Target, a bacterial PAS domain-containing protein: MADDHEADRIRAQARHLLRDGTIGNTLVATSGHIDAPIAVRAPDGRLHSWFVPVTVGNQLAGFFQFQREGTYMRFSSFARRPGELAGCPAAADWLDPDRIRTHAEVRRRSDETSGTPFLTYDRTPDRLVWAVPLTDAHGGVRLVFVVGETVYAPPPEGTYD

Starting minibinder: MIDKKTVKLDEKHSADIVVDSDIGRVFVKIYDEDKPGKKAFVLDITLKGEPTVSIFAPKKLSKDEEEIIDKAFDIAEKYGREVVERRKR

Predicted structure:
């Protein structure tokens, strides 16, 4: 019930932040499209925060992050300078589940089936990653992490700096 | 591998740089040494493909703030690429 209203509220707040100049990127503020929020899951599977993509045309110009209850956390820009889209990735490469699963293929074993990617974080909430579940022939499930073109296994338990 | 470095950007600003060479990612925290409680600028740089910049900042960046961010980015990207190259061996 509240999830649809909360998503609408989050999008409205993101639009407001862009329009009132809170973010210092004029091109994003005037031309940015606010996409639907994507749940960020903590490693234990619980909802942690909302990832809200901002696109200009076919490029991912940045994203908002909102706390679970809808409070603004931050905006992250792929554009280094105001008024530029140079360097922004294609939105499909970062958001399309099929593209994300395709990246994960470099680590898929022959007896595994890839599942639906979901957004989570690696050790700290500041390190957002896509997780792709890989289910083997015996029903065992493991994850691989995808960040852009980089694919890696989550660190082993007890492996800390 | 995690590699860390602190650099001085100018008389007032320093940057804490953290490189995760396994995933080619660099985190930078830029702060004013005279105002340790002031919000820091954070850069999240991916070394593969085009860099991303995550800024938790006021409504508008001043020219001085843009210059510090650009300087920090250049230093952090260079350091990050050096670390990644070193650890390939």
């Amino acid at each position: 019930m509240a999830d649809d209203h909360e998503a609408d509220r989050i999008r409205a707040q993101a639009r407001h932040l862009l329009r009132d100049g809170t973010i210092g990127n004029t091109l994003v503020a005037t031309s940015g499209h606010i996409d639907a929020p994507i749940a960020v899951r903590a490693p234990d599977g619980r909802l942690h925060s909302w990832f809200v993509p901002v696109t200009v045309g076919n490029q991912l110009a940045g994203f908002f992050q909102f706390q679970r209850e809808g409070t603004y956390m931050r905006f992250s820009s792929f554009a280094r300078r105001p008024g530029e889209l140079a360097g922004c990735p294609a939105a499909a490469d970062w958001l399309d589940p099929d593209r994300i699963r395709t990246h994960a293929e470099v680590r898929r074993r022959s007896d595994e089936t890839s599942g639906t990617p979901f957004l989570t974080y690696d050790r700290t909430p500041d390190r957002l990653v896509w997780a792709v579940p890989l289910t083997d022939a015996h029903g065992g499930v493991r994850l691989v992490f995808v960040v852009g073109e980089t694919v890696y296994a989550p660190p082993p338990e007890g492996t800390y700096d | 591998m995690i590699d860390k470095k602190t650099v001085k950007l100018d008389e007032k600003h320093s940057a804490d740089i953290v490189v995760d060479s396994d995933i080619g990612r660099v985190f930078v925290k830029i702060y004013d040494e005279d105002k340790p409680g002031k919000k820091a600028f954070v850069l999240d740089i991916t070394l593969k493909g085009e860099p991303t910049v995550s800024i938790f900042a006021p409504k508008k960046l001043s020219k001085d703030e843009e210059e510090i961010i650009d300087k920090a980015f250049d230093i952090a990207e260079k350091y990050g690429r050096e670390v990644v190259e070193r650890r390939k061996r």

All structures and outcomes here come from computational prediction, not from an assay.

## Round 1

Is binding diminished by three binder mutations together: D to S at position 44, V to A at position 53 and D to E at position 70?

Prediction: No, it is about the same. A53 lacks the valine's backbone hydrogen bonds to target S76 and S77, S44 loses a faint contact, and E70 keeps one of two salt bridges. Binder R25 gains contact with target T150, which may compensate. The starting design remains the running best.

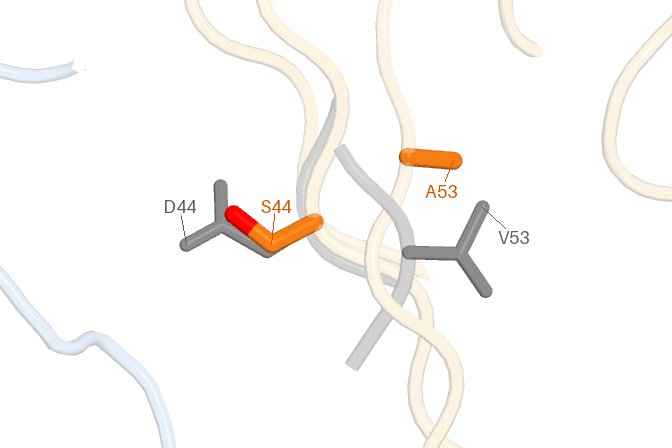
Binder mutations V to A at position 53 and D to S at position 44, with no target residue near enough to draw; close-ups show old side chains gray, new ones orange and target residues blue. The close-ups each come from a single predicted structure, whose polar contacts are dashed; the description keeps to bonds found in a majority of the models.

## Round 2

Does E to D at position 50 make this a weaker binder?

Prediction: No, binding is essentially unchanged. The shorter side chain loses the loop's contact with target G87, which apparently contributes little. The mutation is not kept.

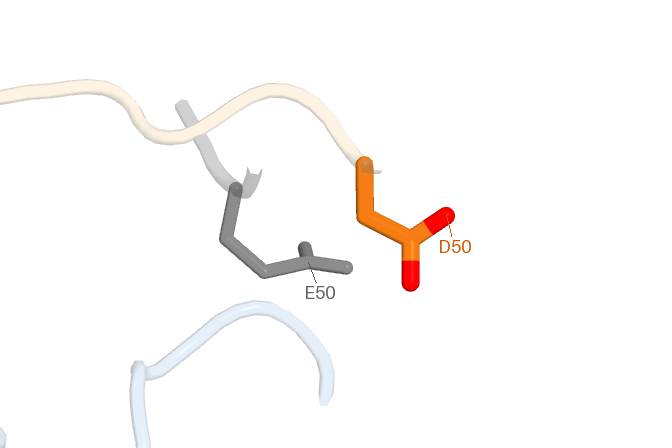
E to D at position 50, with no target residue near enough to draw.

## Round 3

What happens to binding with D to E at position 70 alone?

Prediction: Binding stays put. On the binder's helix, D70 forms salt bridges with target R80 and R81, whereas E70 pairs only with R81. One bridge seems dispensable, and D70 stays.

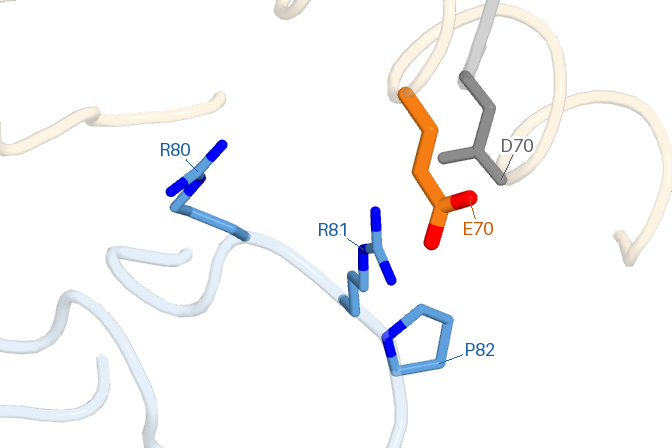
D to E at position 70, near target R80, R81 and P82.

## Round 4

With D to Q at position 70, does the binder hold on as well as before?

Prediction: Yes, about as well. Neutral glutamine only brushes target R80 and R81, so even losing both bridges seems to cost little. The running best is unchanged.

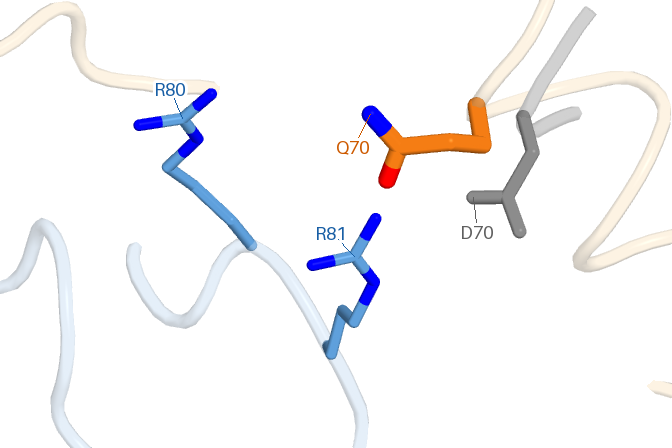
D to Q at position 70, near target R80 and R81.

## Round 5

Is binding diminished by I to M at position 2?

Prediction: No, it is undiminished. Binder I2 has no lasting contact, and methionine only grazes target R123 and R127, suggesting a peripheral position. The mutation is set aside.

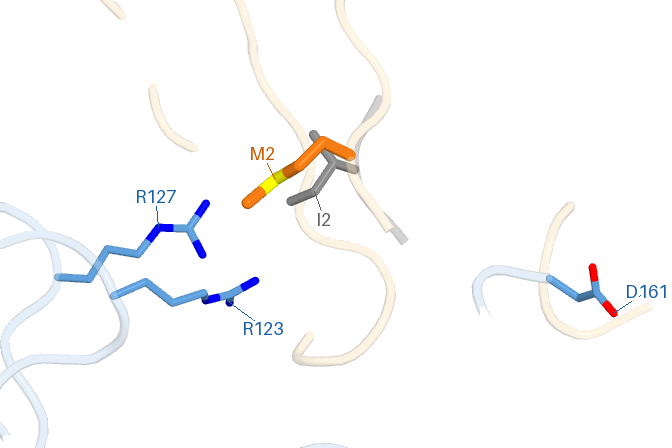
I to M at position 2, near target R123, R127 and D161.

## Round 6

Does F to K at position 56 weaken the binder?

Prediction: Yes, it is weaker. F56, in a binder loop, lies against target R74. The variant cannot be placed reliably, so its contacts are unknown, though a positive lysine plausibly suits an arginine neighbor poorly. F56 stays.

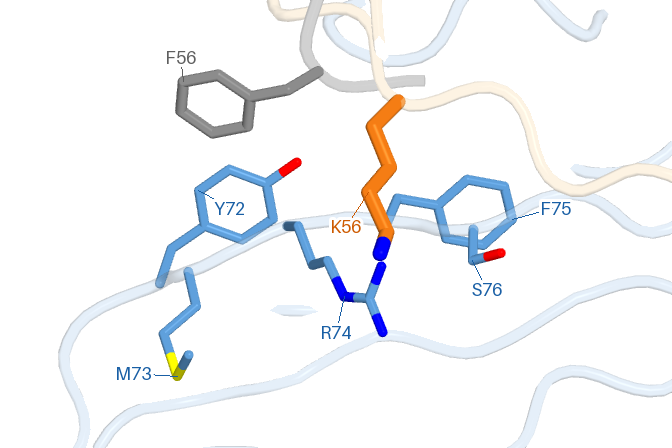
F to K at position 56, overlaid on the earlier pose beside target Y72 to S76.

## Round 7

What follows from combining F to Q at position 27, I to L at position 55 and F to Y at position 73?

Prediction: Binding decreases. Beforehand, binder F27 and F73 rest against target R127 and R80, respectively, while binder I55 skims target F75 and S76. The variant's placement is uncertain, and no single mutation can be blamed. None is kept.

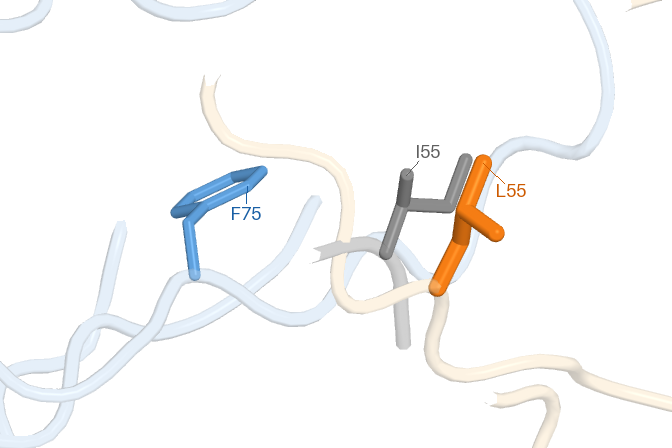
I to L at position 55, overlaid on the earlier pose beside target F75.

## Round 8

Does the binder hold on as well with V to I at position 18, F to L at position 56 and F to W at position 73?

Prediction: Yes, and far better. Binder I18 reaches target Y160, where valine had no stable partner, while L56 and W73 preserve contact with target R74 and R80. The pose shifts, bringing binder F27 against target T124 and D126. Better nonpolar fit may be responsible, but the credit cannot be divided. All three enter the new running best.

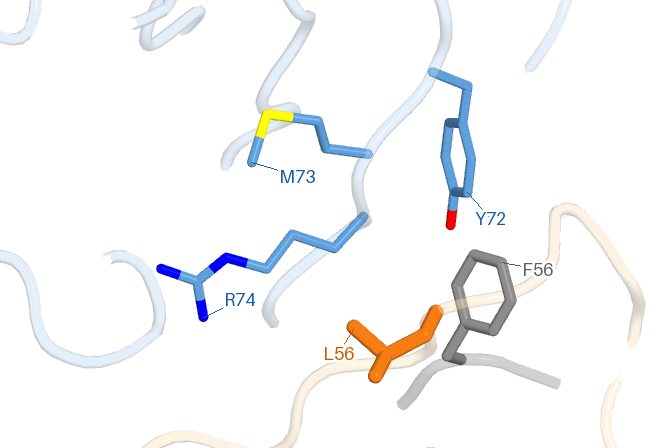
F to L at position 56, near target Y72, M73 and R74.

## Round 9

Is binding diminished by L to I at position 56?

Prediction: No, it is much the same. Isoleucine touches target R74 more lightly than leucine, but its similar nonpolar bulk seems sufficient. L56 stays.

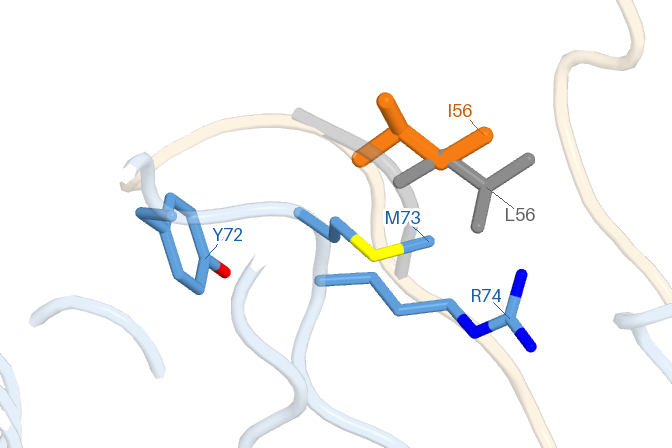
L to I at position 56, near target Y72, M73 and R74.

## Round 10

Does D to E at position 20 make a weaker binder?

Prediction: No, a stronger one. On the binder's second strand, D20 forms a salt bridge with target R123 and a hydrogen bond with Y160. The longer glutamate gives up that hydrogen bond but bridges both R123 and R127, apparently outweighing its closeness to negative target D122. This becomes the running best.

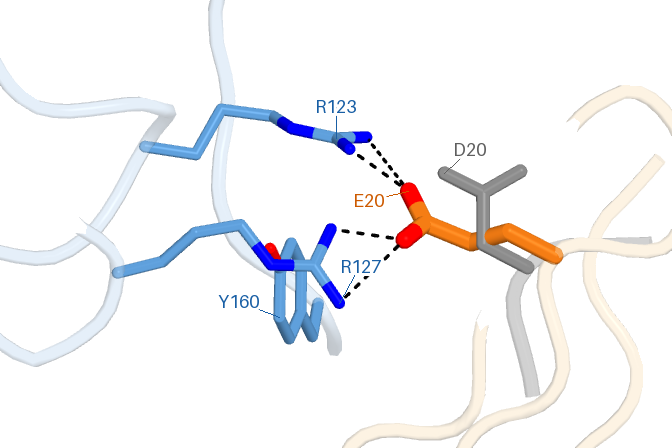
D to E at position 20, near target R123, R127 and Y160.

## Round 11

What happens with E to D at position 20, T to V at position 52 and P to G at position 58?

Prediction: Binding decreases. D20 loses the bridge to target R127, while V52 and G58 loosen contacts with target F78 and Y72. Undoing the previous round's gain probably contributes, but the other mutations may too. All three are dropped.

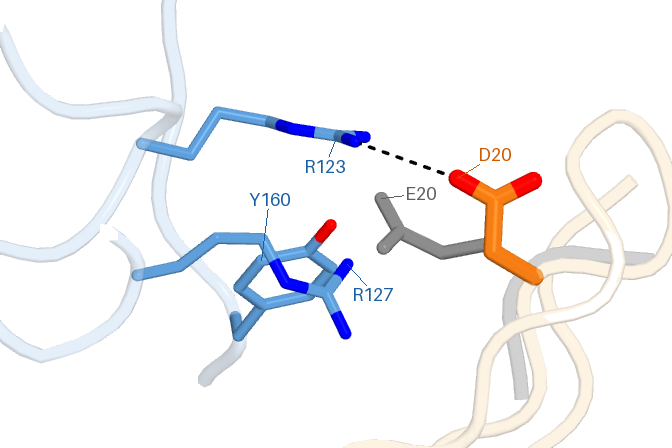
E to D at position 20, near target R123, R127 and Y160.

## Round 12

Does the binder hold on as well with E to G at position 20, L to E at position 56 and E to R at position 77?

Prediction: No, far less well. Glycine removes both salt bridges at position 20, E56 trades contact with target R74 for proximity to negative D126, and R77 loses a faint contact with target R80. The first two look costliest, though this round cannot separate them. None is kept.

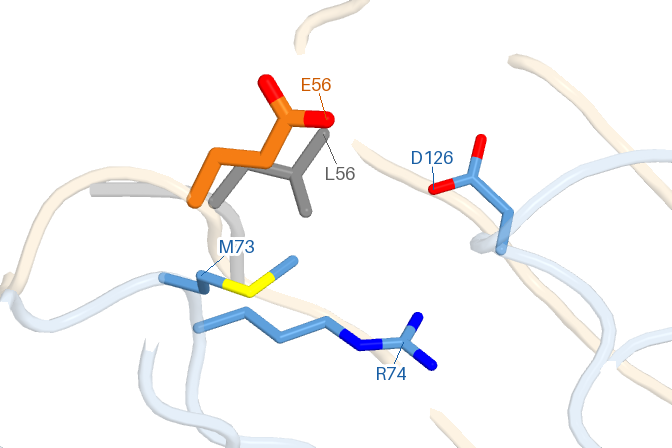
L to E at position 56, near target M73, R74 and D126.

## Round 13

Is binding diminished by R to Q at position 25?

Prediction: Yes, diminished. Binder R25, on the third strand, touches target V147 and sits near the like-charged R127. Glutamine removes that charge and contacts R127, but the V147 contact disappears and binder F27 parts from R127. Packing seems to outweigh the repulsion, and R25 stays.

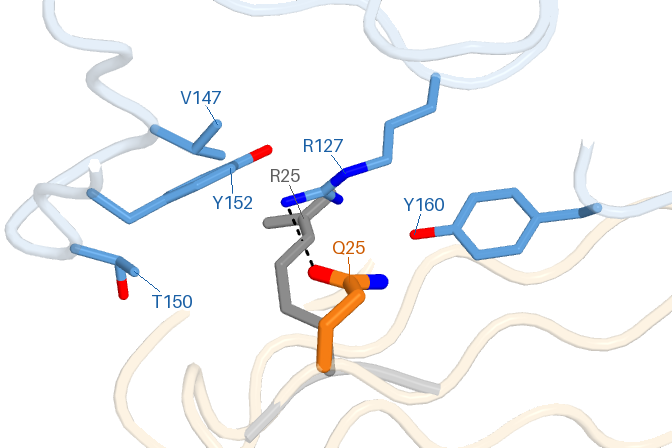
R to Q at position 25, near target R127, V147, T150 and Y152.

## Round 14

Does I to V at position 55 weaken the binder?

Prediction: No, binding is about unchanged. Valine loses isoleucine's contact with target P82 and backbone hydrogen bond to Y72, but preserves backbone pairing with F75, which may matter more. I55 stays.

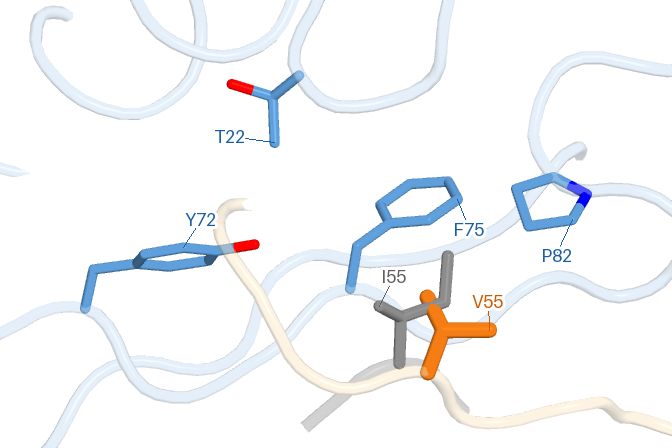
I to V at position 55, near target Y72, F75 and P82.

## Round 15

What does T to F at position 46 do to binding?

Prediction: Binding increases. Threonine, on the binder's fourth strand, hardly reaches target T150, whereas the phenylalanine ring covers both V147 and T150, probably burying more nonpolar surface. Binder R25 leaves V147 and gains a salt bridge with target D122. This becomes the running best.

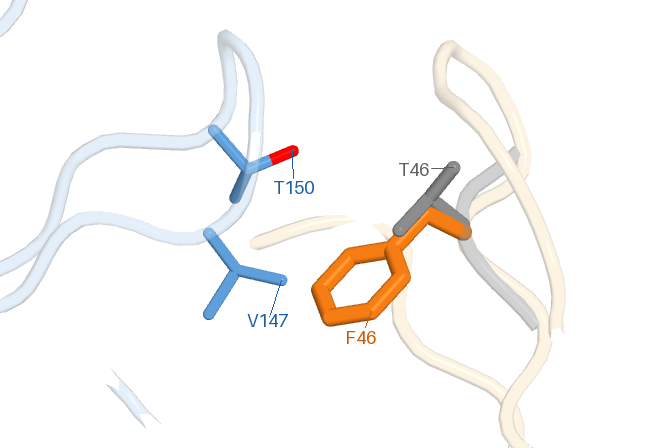
T to F at position 46, near target V147 and T150.

## Round 16

With L to E at position 56 alone, does the binder hold on as well?

Prediction: No, less well. Glutamate forms no salt bridge with target R74; it loses leucine's contact there and lies near target D126, which likely repels it. Binder A57 also loses its backbone hydrogen bond to target Y72. The mutation is dropped.

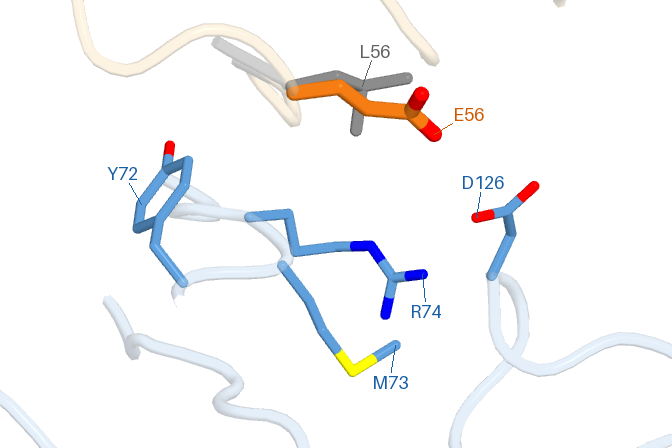
L to E at position 56, near target R74 and D126.

## Round 17

Is binding diminished by I to D at position 55?

Prediction: Yes, greatly. Aspartate gains a salt bridge with target R74 and a hydrogen bond with S76, but approaches D126 and loses the backbone pairing with F75. Binder T52, V53 and L56 also lose contacts, suggesting that the charge dislodges this strand. I55 stays.

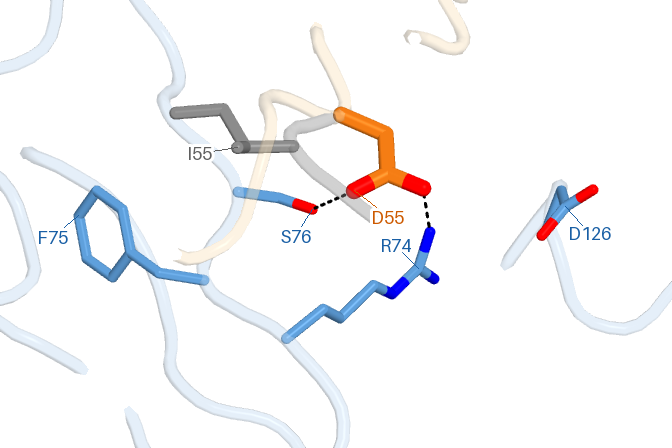
I to D at position 55, near target R74, F75, S76 and D126.

## Round 18

Does L to A at position 56 make a weaker binder?

Prediction: Yes, far weaker. Alanine scarcely reaches target R74, and binder V53, I55 and A57 lose contacts with target R80, P82 and Y72. A bulky nonpolar side chain here appears to steady the whole segment. L56 stays.

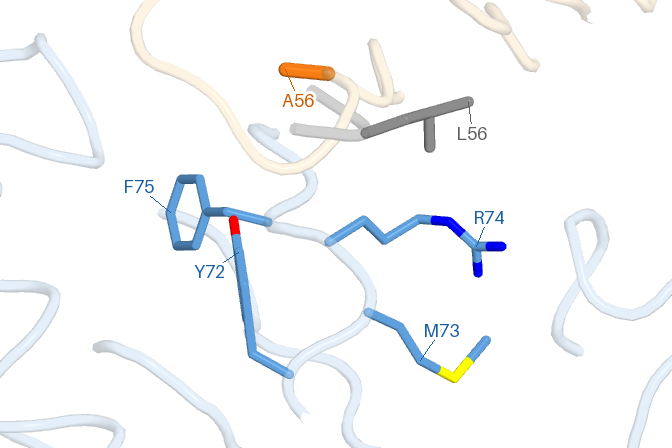
L to A at position 56, near target Y72, M73, R74 and F75.

## What the predictions favor

The best design comes from round 15 and is predicted to bind far better than the start. It carries I18, E20, F46, L56 and W73.

Final sequence: MIDKKTVKLDEKHSADIIVESDIGRVFVKIYDEDKPGKKAFVLDIFLKGEPTVSILAPKKLSKDEEEIIDKAWDIAEKYGREVVERRKR

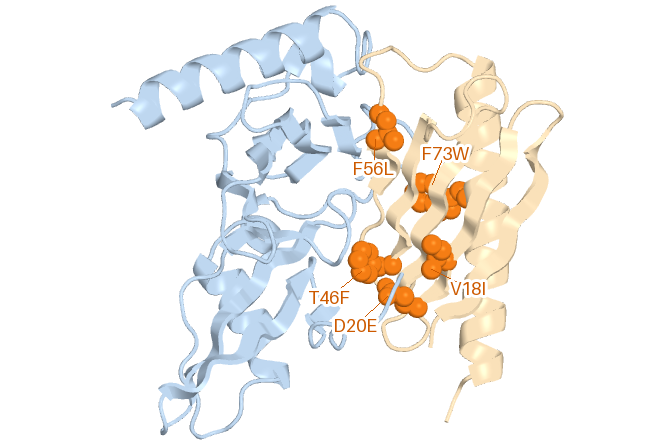
The final complex, with the target pale blue, the binder pale orange and mutated side chains as orange spheres.

The predictions favor a binder strand whose backbone, at positions 53 and 55, pairs with target S77 and F75. Binder position 55 suits isoleucine or valine, and position 56 needs nonpolar bulk against target R74.

Elsewhere, they favor binder E20 reaching target R123 and R127, an aromatic ring at position 46 over target V147 and T150, and arginine over glutamine at position 25. Binder I18, F27 and W73 belong to the best design, but their individual worth is untested. Binder positions 2, 50 and 70 tolerate the mutations tried, even when salt bridges are lost.

The changes to avoid are a shorter side chain at position 20, aspartate at position 55, and a charged or very small residue at position 56.